# Designing a minibinder for a cyclic nucleotide-binding domain

The target is a bacterial protein containing a cyclic nucleotide-binding domain.

Target sequence: MNTAKELAENSLFRDLDKDGLAAFAGIAQEVSFGPEEVVYEAATAGDSFFVIVEGQFRVQVIDEHNDEVTVATLKVGSAFGEMEVLGNMNRTAAVVSEVDSRCYRFDASRTLELLKRNNNVAAIFYRQVCRELIQRLKSTTRNMGYFKSRAI

Its site is mostly helical. Target residues Tyr126, Cys130, Leu133, Ile134 and Leu137 offer a largely nonpolar surface bordered by Arg127, Arg131 and Arg136, with Met83 to Met89 alongside. The 91-residue binder meets it mainly through helices 1 and 3.

Starting binder: MRRFRFEDLDSSGFSPDMREAVRDLLEVMEEEGAPEEAEEVAEEFLRKVARSGVNDPNIFFEGFIVAMASYEGNPDFEIPEDFLEEIYRRR

Predicted complex (target, then binder):
């Protein structure tokens, strides 16, 4: 099993050096999901995050009419749940596996402890998380800006 | 609107580690092309950090993540005055 090598291919970990990758690999748990298996539900505790190494997931919310709405598809190279771990927040959506899938799971407590002990690793990791967050905000803000300007 | 820069911030109270963290964040925002509304929330956050006396980079990054996630979920989100105290207390 070459956990550190698989992690290095994910955008969250790409800039970490060998020692940083080994530190995260040391707390990674390999997990598998079958088709339609729920990884987590909205409003549950943000107690872990996941890095996709095989398969595909969908992000779902429940709308006003109690209907499930898919708002994103997540593929190999993506991660999910990290914002709730780092921000100590509840899940804002459900994540469901679409096919046979494989992830590395990271406990919130072990992740936060690792970052607290390793200032250099933390700096690199938070920098990459901030990149991902800003890219997500760019997509969301463009859509909101369009609708806001039409409402005025 | 001009991009908010490190020089616009009263950084006199920052430790070397905190100064580096703040510079890193601003660099990321520039490199990634942060949207104007997100930059406005980030500017407000950074000015509160400078006034707060917080010098722990981890609390800084946690606060930034919570602020941006809150803004993403509610575009009318405004950073409370006691925001960093609440982040620190949660640890």
């Amino acid at each position: 099993m070459n956990t550190a090598k698989e992690l290095a291919e994910n955008s969250l970990f790409r800039d970490l050096d060998k020692d940083g990758l080994a530190a995260f690999a040391g707390i990674a748990q390999e997990v598998s999901f079958g088709p339609e298996e729920v990884v987590y539900e909205a409003a549950t505790a943000g107690d872990s995050f996941f890095v996709i190494v095989e398969g595909q997931f969908r992000v779902q919310v429940i709308d006003e009419h109690n209907d499930e709405v898919t708002v994103a598809t997540l593929k190999v190279g993506s991660a999910f749940g990290e914002m709730e771990v780092l921000g100590n927040m509840n899940r804002t959506a459900a994540v469901v596996s679409e096919v046979d899938s494989r992830c590395y799971r990271f406990d919130a407590s072990r992740t936060l402890e690792l970052l607290k002990r390793n200032n250099n690793v933390a700096a690199i990791f938070y920098r990459q998380v901030c990149r991902e967050l800003i890219q997500r905000l760019k997509s969301t803000t463009r859509n909101m800006g369009y609708f806001k300007s039409r409402a005025i | 609107m001009r991009r908010f820069r490190f020089e616009d911030l009263d950084s006199s109270g920052f430790s070397p580690d905190m100064r580096e963290a703040v510079r890193d964040l601003l660099e990321v925002m520039e490199e990634e092309g942060a949207p104007e509304e997100a930059e406005e929330v980030a500017e407000e956050f950074l000015r509160k950090v400078a006034r707060s006396g917080v010098n722990d980079p981890n609390i800084f990054f946690e606060g930034f993540i919570v602020a941006m996630a809150s803004y993403e979920g509610n575009p009318d989100f405004e950073i409370p005055e006691d925001f960093l105290e609440e982040i620190y207390r949660r640890r």

All structures and binding effects here are computed, not measured. Each variant is built on, and compared with, the best so far, called the working design.

## Variant 1

Problem: Is predicted binding lower or higher after Phe61→Tyr?

Solution: Neither; it is essentially the same. Both rings rest against target Tyr126 and Cys130 from helix 3, and the hydroxyl finds no new partner. Phe61 stays.

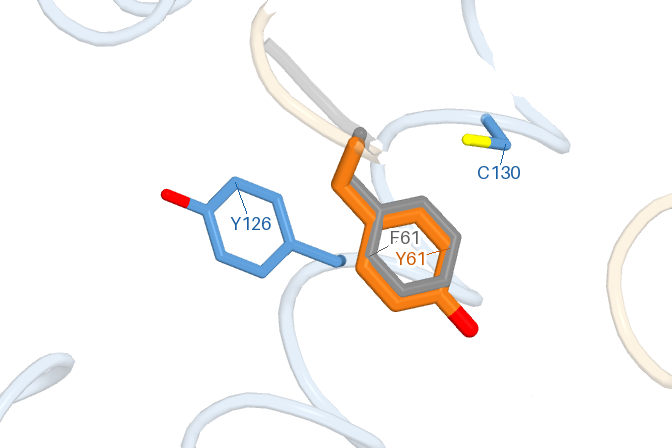
Phe61→Tyr beside Tyr126 and Cys130, with the old side chain gray, the new one orange and target residues blue. Throughout, dashed lines are the polar contacts of just the one model drawn; the text goes by what most predictions agree on, which may be fewer bonds.

## Variant 2

Problem: Would the Gly73→Ala variant be expected to bind less well?

Solution: No, about as well. Neither residue makes lasting contact with the target from this helix 3 position. Gly73 stays.

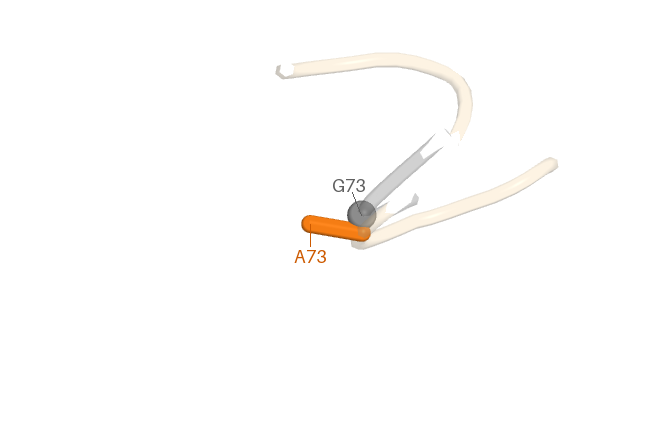
Gly73→Ala, with no target residue near enough to draw.

## Variant 3

Problem: Does Asn58→His impair predicted binding?

Solution: No, it improves binding. From helix 3, asparagine touches only target Tyr126. The larger histidine ring also reaches target Leu115 and Lys116 and hydrogen-bonds to Tyr126, which probably explains the gain. His58 joins the working design.

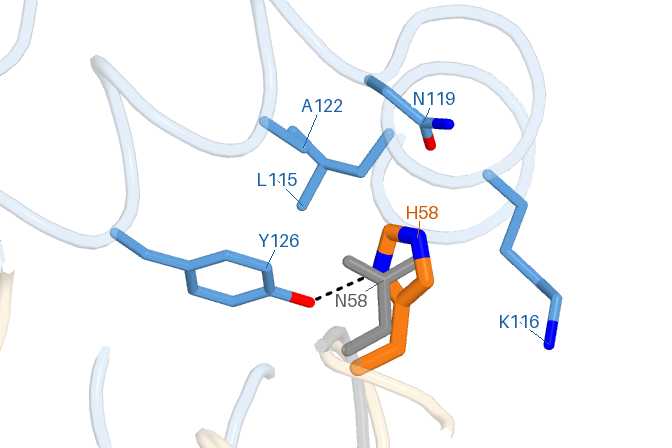
Asn58→His among target Leu115, Lys116 and Tyr126.

## Variant 4

Problem: With His58 present, which way does Phe61→Tyr push predicted binding?

Solution: Nowhere; it holds about level. Either ring again lies against target Tyr126 and Cys130, so Phe61 remains.

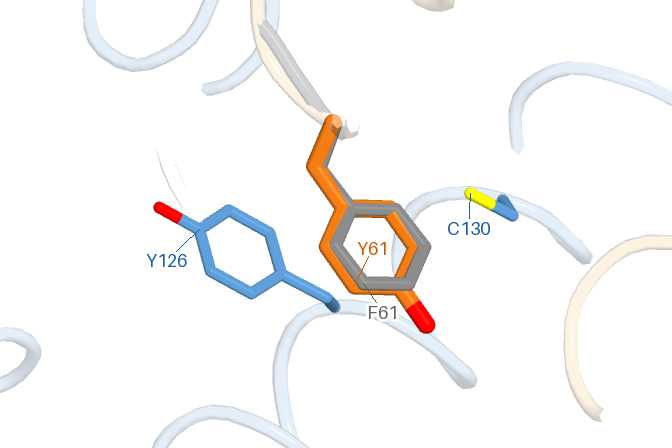
Phe61→Tyr next to target Tyr126 and Cys130.

## Variant 5

Problem: Is modelled binding lower or higher after Leu25→Glu/Glu27→Thr/Asp56→Glu/Glu62→Arg?

Solution: Much lower. In helix 1, Glu25 brings a charge where leucine packed against target Cys130, and Thr27 loses the salt bridge to target Arg127. In helix 3, Arg62 trades target Gly87 for Tyr126, while binder His58 loses its hydrogen bond. Loop position 56 stays off the interface. No mutation can be singled out, and none is kept.

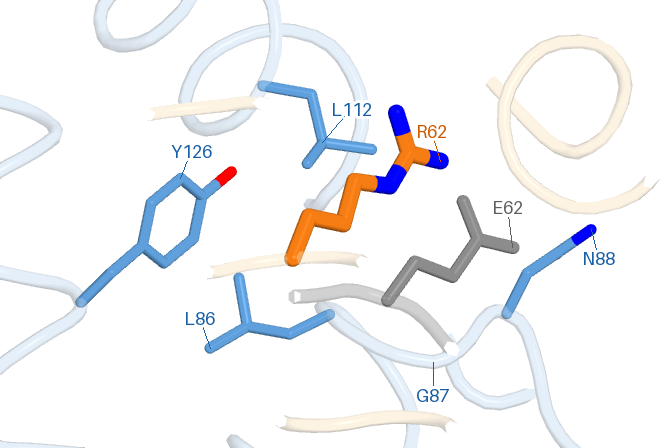
Glu62→Arg near target Leu86, Gly87 and Tyr126.

## Variant 6

Problem: Would Glu62→Leu alone be predicted to bind less well?

Solution: Yes, less well. Leucine leaves target Gly87 for Leu86 and Tyr126, while binder Phe61 loses target Cys130 and binder Val66 loses target Met89. The new nonpolar contacts may come at the expense of neighboring packing. Glu62 stays.

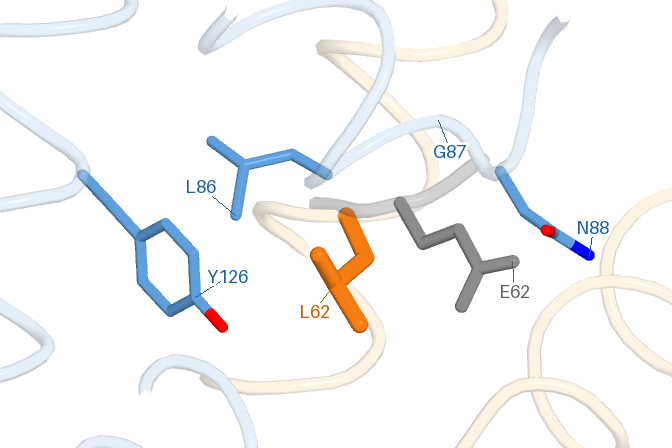
Glu62→Leu beside target Leu86, Gly87 and Tyr126.

## Variant 7

Problem: Does Ala34→Leu impair computed binding?

Solution: No; binding is left intact. Both side chains touch target Ile134 from the loop after helix 1, so extra bulk seems tolerated but unrewarded. Ala34 stays.

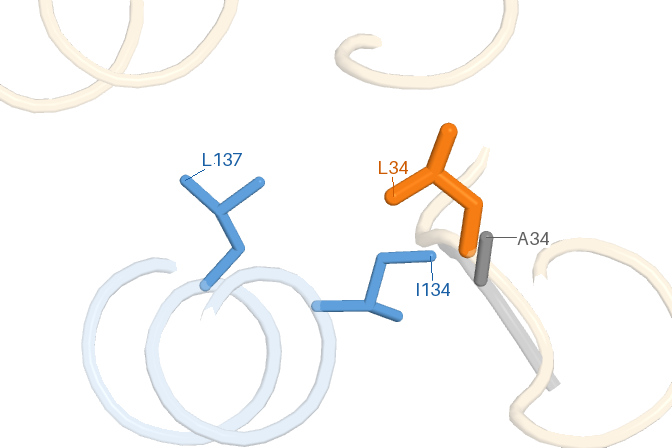
Ala34→Leu near target Ile134 and Leu137.

## Variant 8

Problem: In which direction does Glu32→Met/Ala34→Val/His58→Gln/Arg90→Asn push predicted binding?

Solution: Downward. Met32 in helix 1 still packs but forfeits the salt bridge to target Arg131 and the hydrogen bond to Gln135. Gln58 keeps target Tyr126 but loses Leu115 and Lys116. Asn90 in helix 4 drops the hydrogen bonds to target Gly87 and Asn88, while Val34 retains target Ile134. The losses may add up, and the set is discarded.

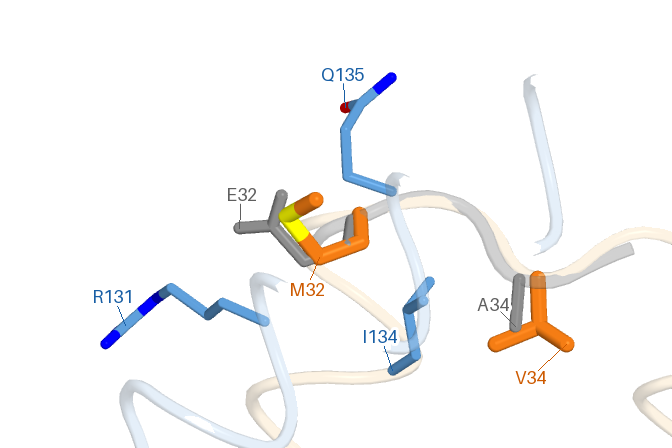
Glu32→Met/Ala34→Val by target Arg131, Ile134 and Gln135.

## Variant 9

Problem: Is predicted binding lower or higher after Leu25→Pro/Gly33→Tyr/Phe61→Ile/Ile65→Val?

Solution: Far lower. Ile61 loses target Cys130, and the shorter Val65 in helix 3 exchanges target Leu86 for Gly87. Pro25 still touches target Cys130 but may distort helix 1, since proline lacks a backbone NH. Loop position 33 only grazes target Lys138 either way. The cause is not isolated, and nothing is kept.

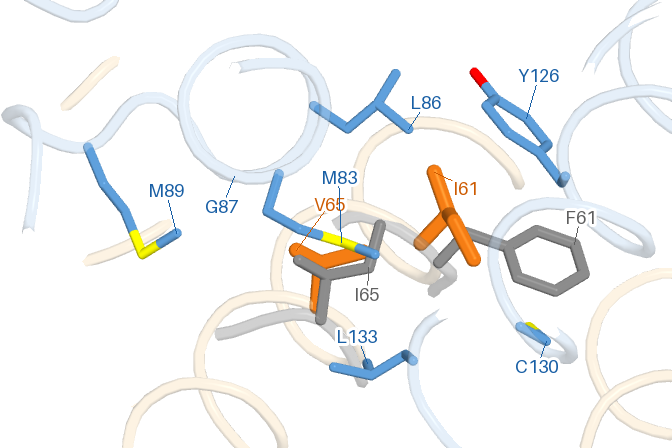
Phe61→Ile/Ile65→Val facing target Met83, Leu86, Tyr126 and Cys130.

## Variant 10

Problem: Would Glu32→Trp/Glu37→Tyr/Val66→Met/Glu72→Gln be expected to bind less well?

Solution: Yes, much less well. Trp32 gives up the polar links to target Arg131 and Gln135, and Gln72 in helix 3 those to Arg136 and Thr140. Met66 loses target Met89. Tyr37 in helix 2 gains target Leu137, apparently too little compensation. The working design stands.

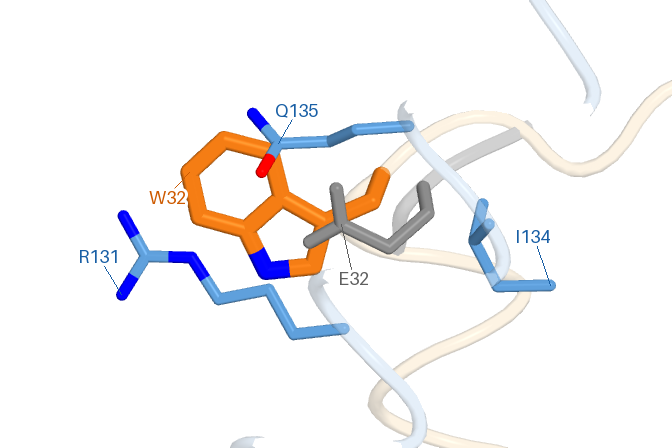
Glu32→Trp against target Arg131, Ile134 and Gln135.

## Variant 11

Problem: Does Ala34→Val/Lys48→Leu/Phe61→Tyr/Ala69→Met impair modelled binding?

Solution: No, it improves binding. Ala69 in helix 3 touches only target Met89, whereas the long, flexible methionine also reaches Met83, Leu133 and Arg136. Val34 and Tyr61 keep their predecessors' partners, and position 48 in helix 2 is off the interface. Met69 is the likeliest contributor, though it is not tested alone. All four enter the working design.

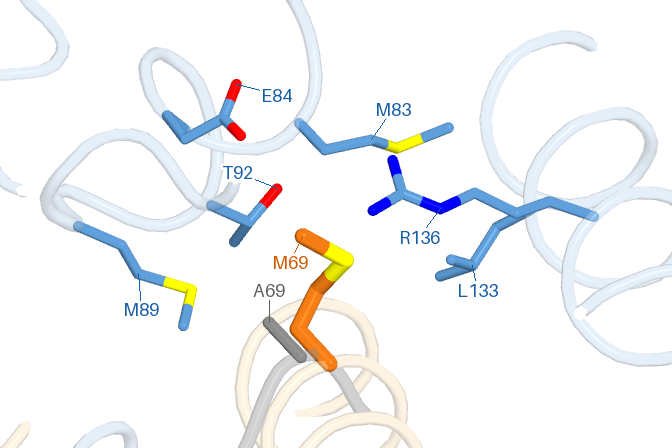
Ala69→Met among target Met83, Met89, Leu133 and Arg136.

## Variant 12

Problem: Which way does Val28→Ser/Glu31→Leu/Val34→Ala/Met69→Ala push predicted binding?

Solution: Sharply downward. In helix 1, Ser28 swaps packing against target Arg127, Cys130 and Arg131 for a hydrogen bond to Arg131, and Leu31 loses salt bridges to both arginines. Ala34 only brushes target Ile134, and Ala69 retains just Met89. Lost packing and charge pairing probably both matter. None is kept.

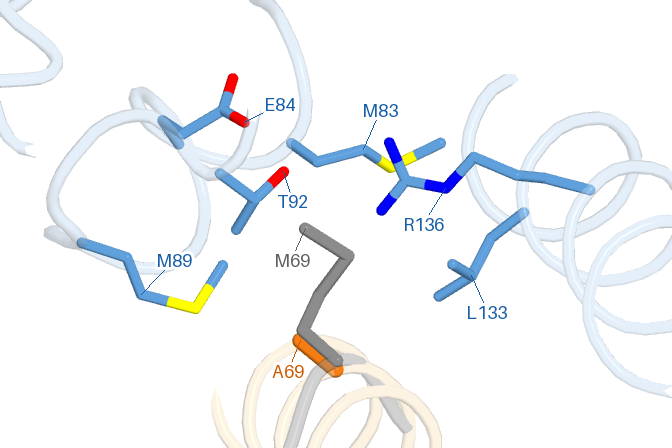
Met69→Ala near target Met83, Met89, Leu133 and Arg136.

## Variant 13

Problem: Is computed binding lower or higher after Val34→Asp?

Solution: Lower. Aspartate loses target Ile134, which alanine, leucine and valine can all touch. A charged group seems ill suited to this nonpolar neighbor. Val34 stays.

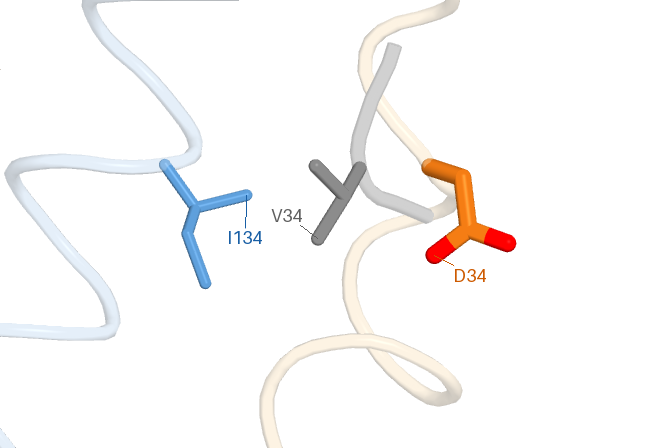
Val34→Asp beside target Ile134.

## Variant 14

Problem: Would Glu27→Arg/Val28→Ile/Ser70→Glu/Glu72→Asp be predicted to bind less well?

Solution: No, about as well. Arg27 and Asp72 lose the salt bridges to target Arg127 and Arg136, so these may be dispensable. Asp72 still touches target Leu137 and hydrogen-bonds to Thr140, Ile28 preserves valine's packing, and Glu70 in helix 3 skims target Met89. The working design is unchanged.

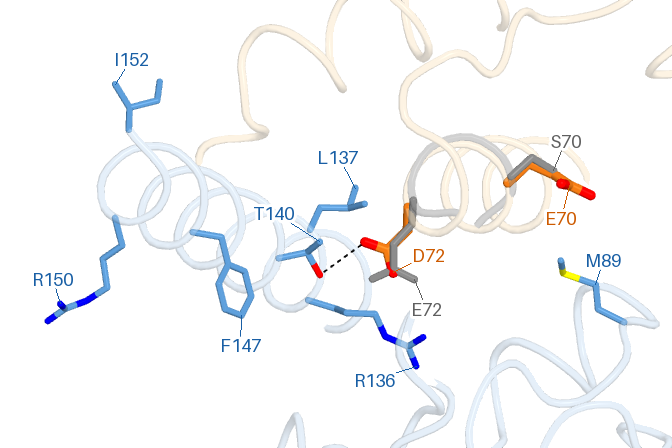
Ser70→Glu/Glu72→Asp near target Met89, Arg136, Leu137 and Thr140.

## Variant 15

Problem: Does Glu32→Asp/Met68→Ile/Met69→Leu/Glu72→Ser impair predicted binding?

Solution: Yes, severely. Asp32 keeps its polar links but stops packing against target Arg131 and Ile134. Leu69 loses target Arg136, and Ser72 loses both Arg136 and Thr140. Ile68 in helix 3 retains target Leu133 and Leu137. Shorter reach is a plausible shared cause, and the set is dropped.

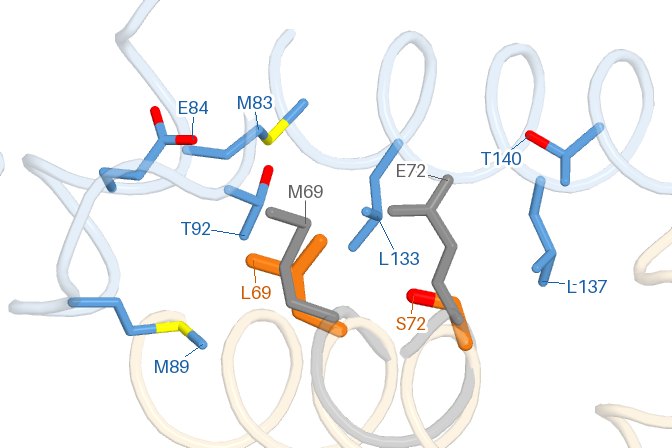
Met69→Leu/Glu72→Ser facing target Met83, Met89, Leu133 and Thr140.

## Variant 16

Problem: In which direction does Ala38→Glu/Glu62→Leu/Met69→Trp/Phe83→Met push modelled binding?

Solution: Downward. Trp69 keeps methionine's four partners, Glu38 in helix 2 gains target Leu137, and binder position 83 in helix 4 stays off the interface. Leu62, already unfavorable alone, again accompanies binder Val66 losing target Met89, so tryptophan need not be at fault. None is kept.

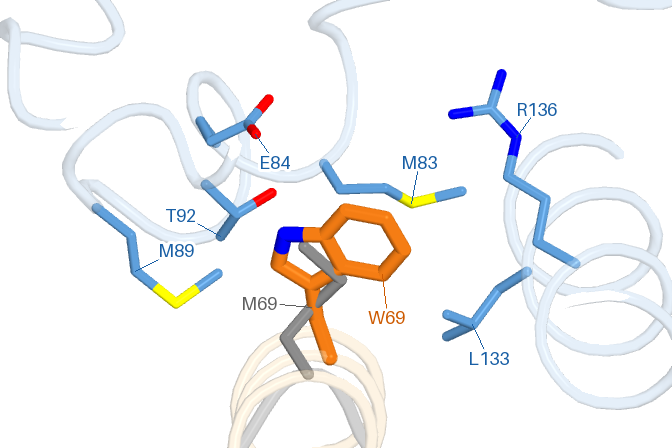
Met69→Trp among target Met83, Met89, Leu133 and Arg136.

## What the target wants

The best design is variant 11, carrying Ala34→Val/Lys48→Leu/Asn58→His/Phe61→Tyr/Ala69→Met. It is predicted to bind far better than the starting binder, with a confidently modelled interface.

Final binder: MRRFRFEDLDSSGFSPDMREAVRDLLEVMEEEGVPEEAEEVAEEFLRLVARSGVNDPHIFYEGFIVAMMSYEGNPDFEIPEDFLEEIYRRR

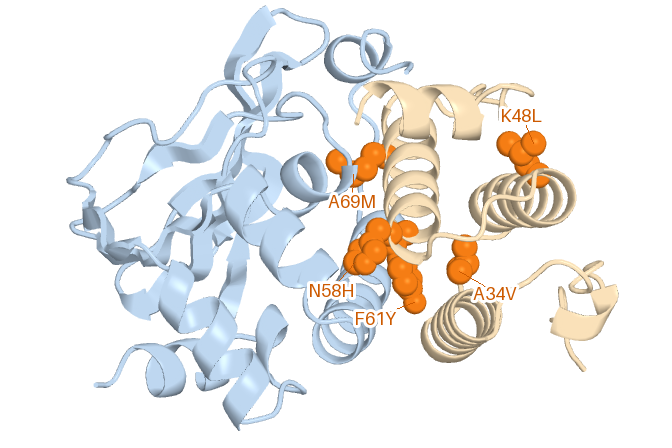
The final complex, with the target pale blue, the binder pale orange and mutated side chains as orange spheres.

The predictions favor a nonpolar center. Binder Leu25, Val28, an aromatic ring at 61 and Phe64 cover target Cys130, while binder Ile65, Val66, Met68 and a long side chain at 69 spread across target Met83, Met89, Leu133 and Leu137. Binder position 34 suits a nonpolar residue against target Ile134. Histidine at 58, meeting target Leu115, Lys116 and Tyr126, is the one gain shown in isolation.

Around that center, they favor binder Glu31 and Glu32 opposite target Arg131, and an acid at 72 that can hydrogen-bond to target Thr140. They disfavor aspartate at 34 and leucine in place of Glu62. Combined mutations also caution, less conclusively, against charge or proline at 25, smaller side chains in the center, and removing the acids at 31, 32 or 72.